Q: The target is a heme-binding protein from Saprospirales: MKNILFLFLLILICINAGKAQETQPTFDLTLQGANQIMAAAVQYATSHHAPGAAITIVDDAGTMVLMQRMDGTFLISSEISYHKAQSAALFRFPTSKLEDNINNGRFALLSTGETSLKGGIPIVYHNNVIGAIGVSGAATADQDVEIATAGLTAAFLNEQ

The starting antibody Fv, numbered sequentially along each chain, is: VH: QVQLLQSGAELVRPGASVTLSCKASGYNFKDALIHWVKQTPVRGLDWIGAFGPLVDKSASNQKVKGRAILTADKSSSTAYMELRSLTSEDSAVYYCTRSIVWEAIDVWGTGTTVTVSS VL: DVLMTQTPLSLPVSLGGQASISCRSSQSLLNRDGDNIVEWYLQKPGQSPKLLIYKASNRASGVPDRFSGSGSGTDFTLKISRVETEDLGVYYCFQNFYSPPTFGGGTKLEIK

A model of the two together, with the target as the first chain:
């Protein structure tokens, strides 16, 4: 009886040790969080004399949460910033990595139909992608990335 | 080659303040965070806080809030930590470190030894 | 704060032998994307710490393939095959998944 009970306990321990979860808690980007990221990005663009910027924030599914276009920004930039944000959210890494892969010869990435222009960066909270920011219409593609990074840096430091 | 060069050893009295410097080279200073880490033989490594030169903002561990002030001079690519109201428990080696936002700390500075003695 | 517990505190090894260092966290470090947000650092005598492993199992640039990281959730292991004199020092695990970031207590690798 004790040996049978001990074997039963060992089996139960092993079974429970390997059990997968049916659900997993996650973090969702709130509108308030999106507004804070946007404010930091716009403040950076203004203080660094960007000639314009269109900035889009999406959730982790690539669905729009918030978009702002600064006065004087090329009109196409609103749409491009949204596509950059979507690509970063769905791929879960910066669109600069997509651009680099294509420039290094992986042209098959063009078949995904996703925007591969640098300027889209995932929004990370406790190392979870909860959304993305996309920026277009600054002086250069590098300045687009700087504006996006300013929003992310503010979010990281506020969380600390 | 990315380098973080720290200021020399400090001998200070209890109750005083000290300012440690960390000069970055080999990368664009605005592209990364600077973290500060304390090392003692007993407690090992403890994170103090981080500064973002891109946005000119900082965050600090609650254990040192109000005593550790993190700043930088972007024109000289130099980060600073001022530690106020020193006690003997602040005697340690202090490192500045670098990370891209949400990435691992990939470069450590040379370290500065602070000795708080009456 | 997330507690990072390393074992053993001291690990004597023979040159050319193998070493295994354990790190356990008080909370899961597995994120939604399936990444374990744990780093390993080596501090050689008289030097600053250097990054060895990130995301539990990825070797940093320039790190020999005799270093390998593994584990998931709360239990992580650093393994070193064919230990060399340059591998001696103190190894730290580190998490930046929860605020504040926290380090393990360290494991000193030394020659028998």

All structures and outcomes here are computed predictions, not assay results.

What does swapping F to L at position 97 of VL do?

A: VL F97, in CDR-L3, rests against target H126 and N127, with a backbone hydrogen bond to H126. The mutant scores level with the start, which remains the working design. Leucine keeps all these contacts, although VH W102 loses a hydrogen bond to the backbone of target V124. The aromatic ring appears dispensable.

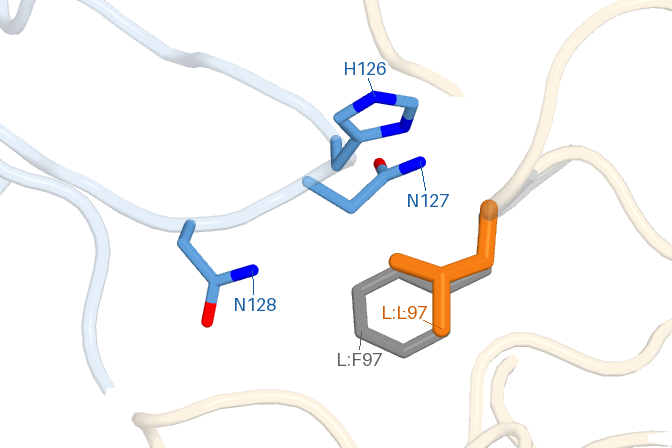
F to L at VL position 97 near target H126, N127 and N128, with the old side chain gray, the new one orange and target residues blue. Each close-up shows one of several predicted models, with close polar atoms joined by dashes; a bond that most other predictions lack is treated as absent in the text.

Q: What about F to I at position 97 of VL?

A: This replaces the same ring against target H126 and N127, and predicted binding is essentially unchanged. Isoleucine preserves the packing and the backbone bond, suggesting that several hydrophobic shapes serve here. The working design keeps phenylalanine.

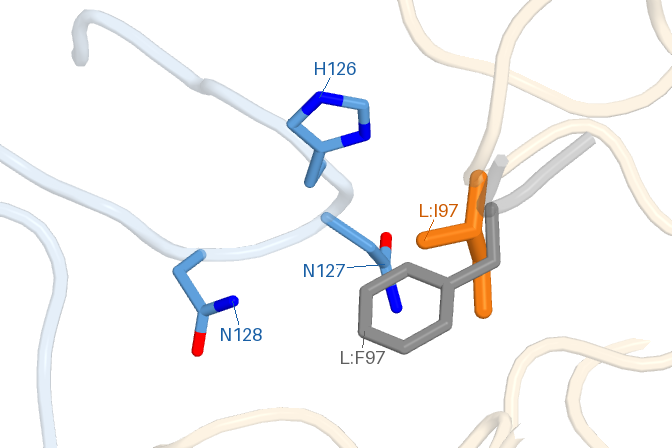
F to I at VL position 97, with target H126, N127 and N128.

Q: How does L to T at position 33 of VH fare?

A: VH L33, in CDR-H1, lies against target F156. The swap is predicted to weaken binding and is dropped. No reliable bound structure emerges, so the reason is an inference: threonine is shorter and more polar, and probably covers the target's aromatic ring less well.

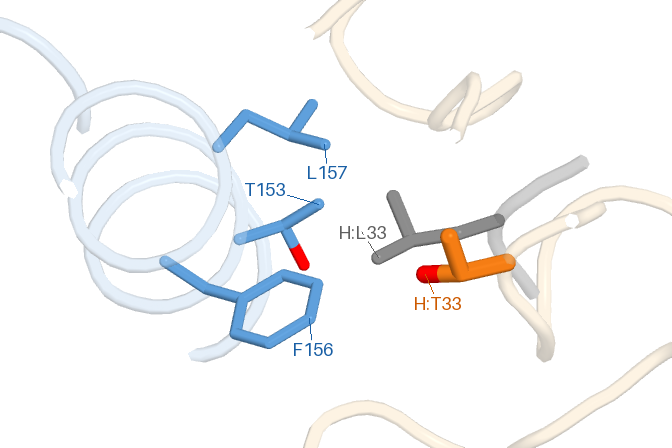
L to T at VH position 33, with target T153, F156 and L157.

Q: And S to Q at position 99 of VL?

A: VL S99, in CDR-L3, only grazes target H126, E159 and Q160. The mutant scores below the working design, so serine stays. Its placement on the target is too uncertain to give contacts, but the longer glutamine may be hard to fit beside the end of the target chain.

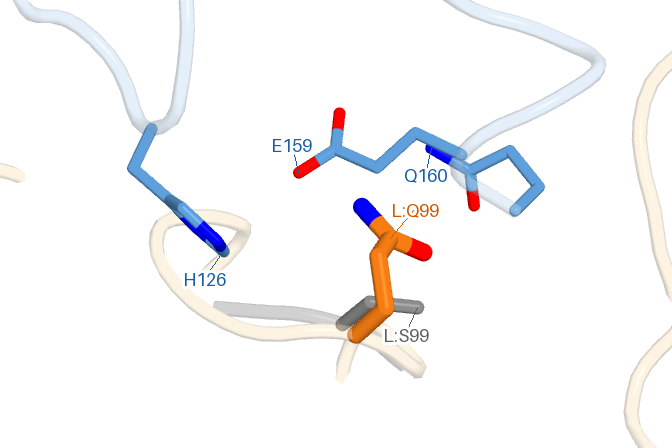
S to Q at VL position 99, with target H126, E159 and Q160.

Q: What happens with S to T at position 99 of VL?

A: Starting from the same light contact with target H126, E159 and Q160, this swap makes no clear difference in silico and is not kept. Threonine leans on target Q160, while VH W102 loses touch with target Y125. There seems to be room for an extra methyl group, but little to gain from it.

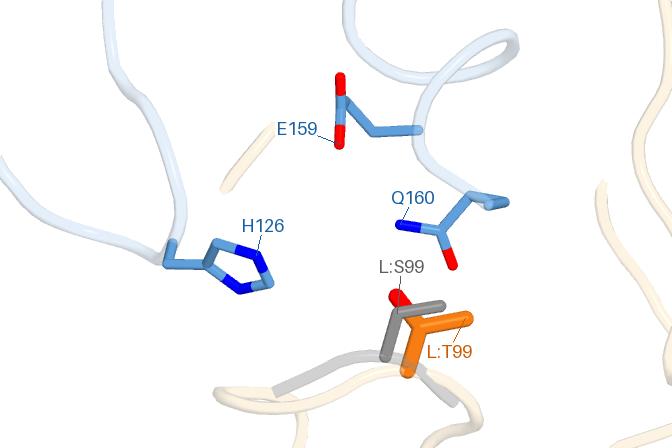
S to T at VL position 99, with target H126, E159 and Q160.

Q: What does V to P at position 101 of VH do?

A: VH V101, in CDR-H3, sits against target F156. The mutant scores about the same as the working design, which keeps valine. Proline holds that contact, VH L33 reaches target L157, and VH W102 gains contact with target H126 and a backbone hydrogen bond to N127. The loop apparently tolerates another compact nonpolar residue, though the added contacts bring no predicted benefit.

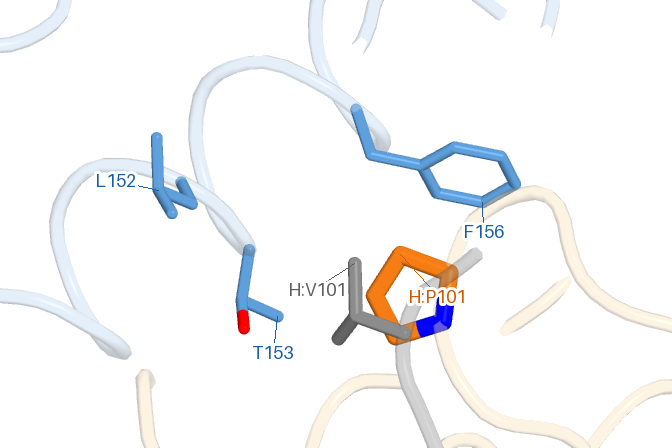
V to P at VH position 101, with target L152, T153 and F156.

Q: How about D to L at position 31 of VH?

A: VH D31, in CDR-H1, has no consistent contact with the target. The mutant is predicted to bind more tightly and becomes the working design. Leucine settles against E146 and T149 on a target helix, and VH L33 picks up target L157. The gain may come from new packing, from removing a negative charge near the acidic target E146, or from both.

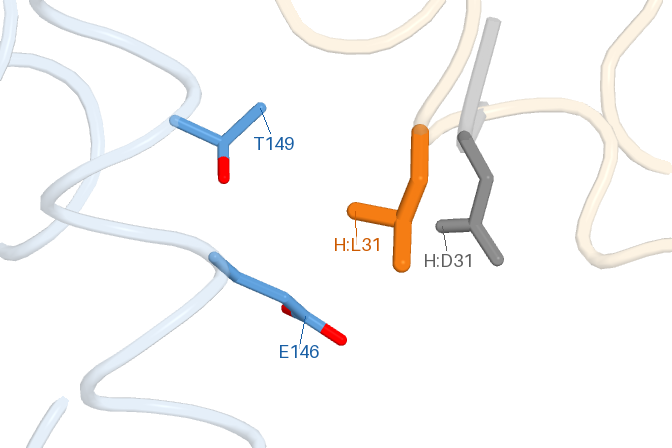
D to L at VH position 31, with target E146 and T149.

Q: What comes of V to F at position 101 of VH?

A: The valine being replaced touches target F156. This mutant underperforms in silico and is set aside. Phenylalanine meets target T149 instead, and VH L33 loses target L157, although VH L54 gains target E146. Since proline is tolerated, the likely problem is a ring too bulky to sit where the compact residues do.

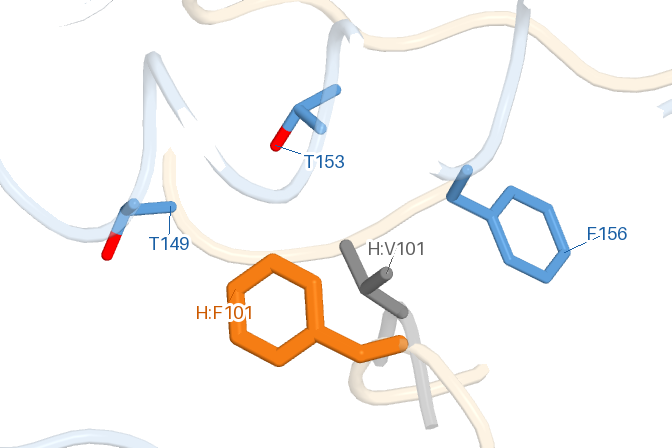
V to F at VH position 101, with target T149, T153 and F156.

Q: And V to N at position 55 of VH?

A: VH V55, in CDR-H2, nestles against target A150, T153 and A154. The mutant is predicted to bind far more weakly, and valine stays. There is no dependable model of the complex. That helical patch is rich in methyl groups, so it probably offers a polar amide little in return for the water it must shed.

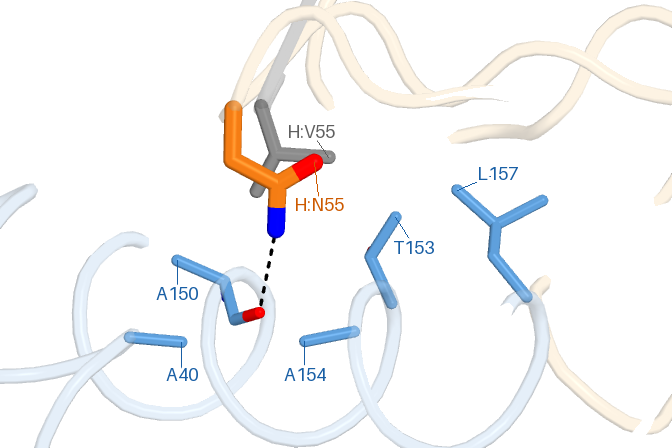
V to N at VH position 55, with target A150, T153, A154 and their neighbors.

Q: What about S to Y at position 99 of VL?

A: In the current working design, VL S99 touches target Q160 and hydrogen-bonds to it. The swap is predicted to weaken binding and is not adopted. Tyrosine still touches that residue but bonds to its backbone, which does not by itself explain the loss. Taken with glutamine and threonine, it suggests that this position prefers small side chains.

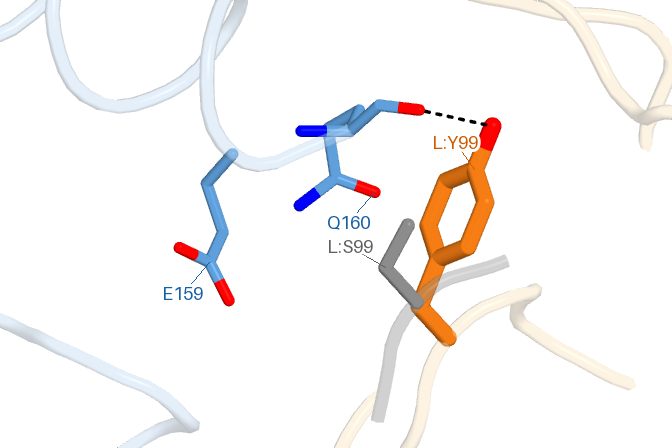
S to Y at VL position 99, with target E159 and Q160.

Q: How does K to W at position 57 of VH turn out?

A: VH K57, in CDR-H2, just brushes target L157. The mutant scores far below the working design and is discarded. It cannot be placed on the target with confidence. The large indole may crowd the interface, or the lysine's charge may matter, but so faint a contact leaves the cause open.

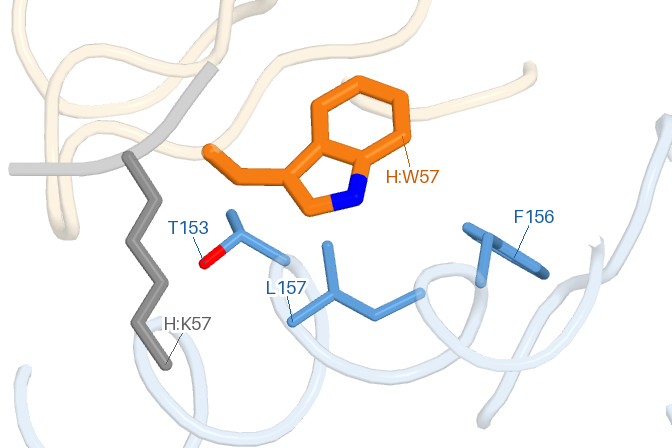
K to W at VH position 57, with target T153, F156 and L157.

Q: What is the effect of G to A at position 52 of VH?

A: VH G52, also in CDR-H2, lies at the edge of contact with target T153 and L157. The mutant is predicted to bind more weakly, so glycine remains. Alanine touches the same residues just as lightly, while VH L33 loses target L157 and VH L54 gains target E146. The methyl group may nudge the neighboring residues, or the loop may need a backbone shape that glycine adopts more easily.

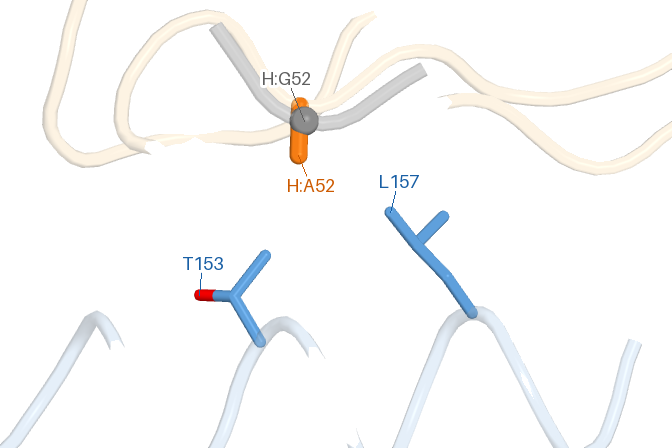
G to A at VH position 52, with target T153 and L157.

Q: And L to H at position 33 of VH?

A: VH L33 now contacts both target F156 and L157. Histidine underperforms by a wide margin in silico and is not kept. It yields no trustworthy bound structure. As with threonine, a more polar residue of a different shape seems a poor partner for this hydrophobic patch.

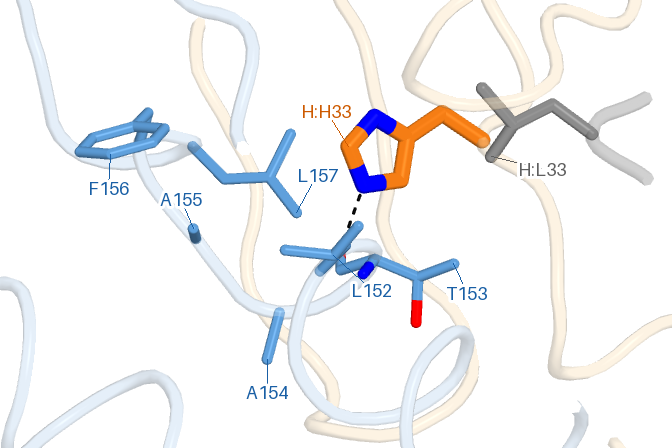
L to H at VH position 33, with target residues L152 through L157.

Q: What does Y to W at position 98 of VL change?

A: VL Y98, in CDR-L3, leans on target H126. Predicted binding holds steady, and the working design retains tyrosine. Tryptophan makes the same contact, and elsewhere VH K30 gains a hydrogen bond to target Y44. Either aromatic ring appears sufficient beside the target's histidine.

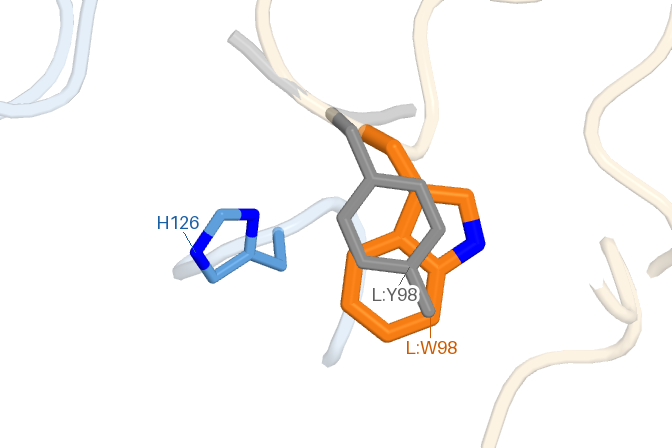
Y to W at VL position 98, with target H126.

Q: How about I to T at position 100 of VH?

A: VH I100, in CDR-H3, makes no lasting contact with the target. The mutant scores above the working design and replaces it, carrying VH L31 along. Threonine makes no lasting contact either. Elsewhere, VH L54 gains target E146, VL N31 forms a backbone hydrogen bond to target Q24, and VH V101 leaves target F156. An indirect effect on loop shape is plausible, but the contacts do not settle it.

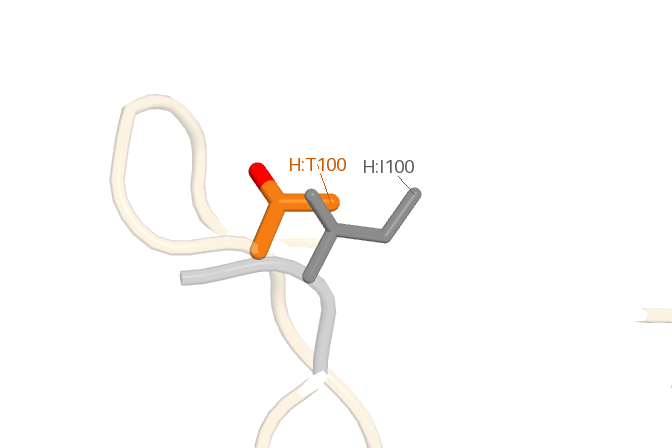
I to T at VH position 100, with no target residue near enough to be drawn.

Q: What happens with L to I at position 54 of VH?

A: VH L54, in CDR-H2, lies against target Y44, E146, T149 and A150. The swap is predicted to strengthen binding and joins the working design. Isoleucine keeps all those partners and adds target T153. The two side chains are the same size, so branching closer to the backbone probably fits this helical surface better.

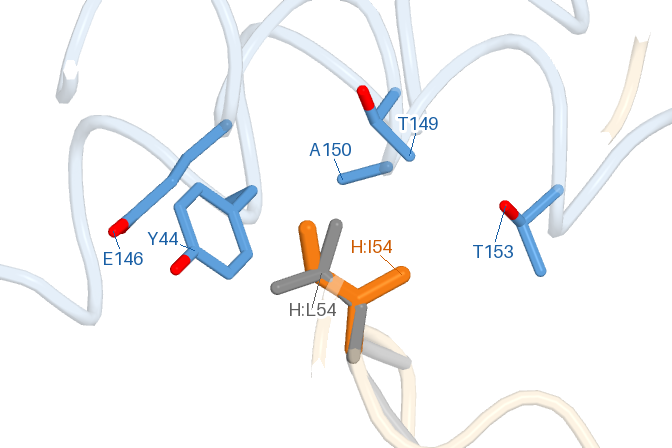
L to I at VH position 54, with target Y44, E146, T149, A150 and T153.

Q: Which design is best overall?

A: It combines three VH swaps: D to L at position 31, I to T at position 100 and L to I at position 54. It scores far above the start, with moderate confidence in its predicted interface. Its sequence is: VH: QVQLLQSGAELVRPGASVTLSCKASGYNFKLALIHWVKQTPVRGLDWIGAFGPIVDKSASNQKVKGRAILTADKSSSTAYMELRSLTSEDSAVYYCTRSTVWEAIDVWGTGTTVTVSS VL: DVLMTQTPLSLPVSLGGQASISCRSSQSLLNRDGDNIVEWYLQKPGQSPKLLIYKASNRASGVPDRFSGSGSGTDFTLKISRVETEDLGVYYCFQNFYSPPTFGGGTKLEIK

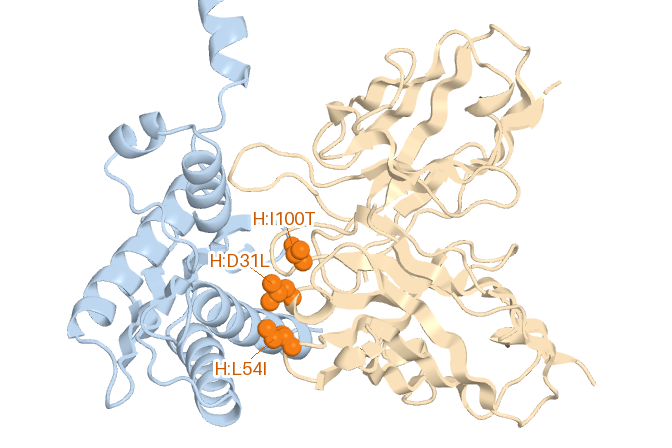
The whole final complex, with the target pale blue, the binder pale orange and the side chains that differ from the start as orange spheres.

Q: What does this target want from a binder?

A: The predictions favor aliphatic side chains along the target's helical surface from E146 to L157. VH L31 covers target E146 and T149, VH I54 spans target Y44 and that surface as far as T153, VH V55 sits on target A150, T153 and A154, and VH L33 meets target F156. In CDR-H3, they favor a compact residue at VH 101 and threonine over isoleucine at VH 100.

The models also place salt bridges from VL R32 to target D60, VL D33 to target R92 and VH K30 to target E146, though no swap tests them. Beside target H126, the requirements look loose: F, L or I serves at VL 97, and Y or W at VL 98.

The predictions argue against polar replacements at VH 33 and VH 55, and against aspartate at VH 31. They also disfavor added bulk in several places, namely alanine at VH 52, tryptophan at VH 57, phenylalanine at VH 101, and glutamine or tyrosine at VL 99, where serine or threonine suits target Q160.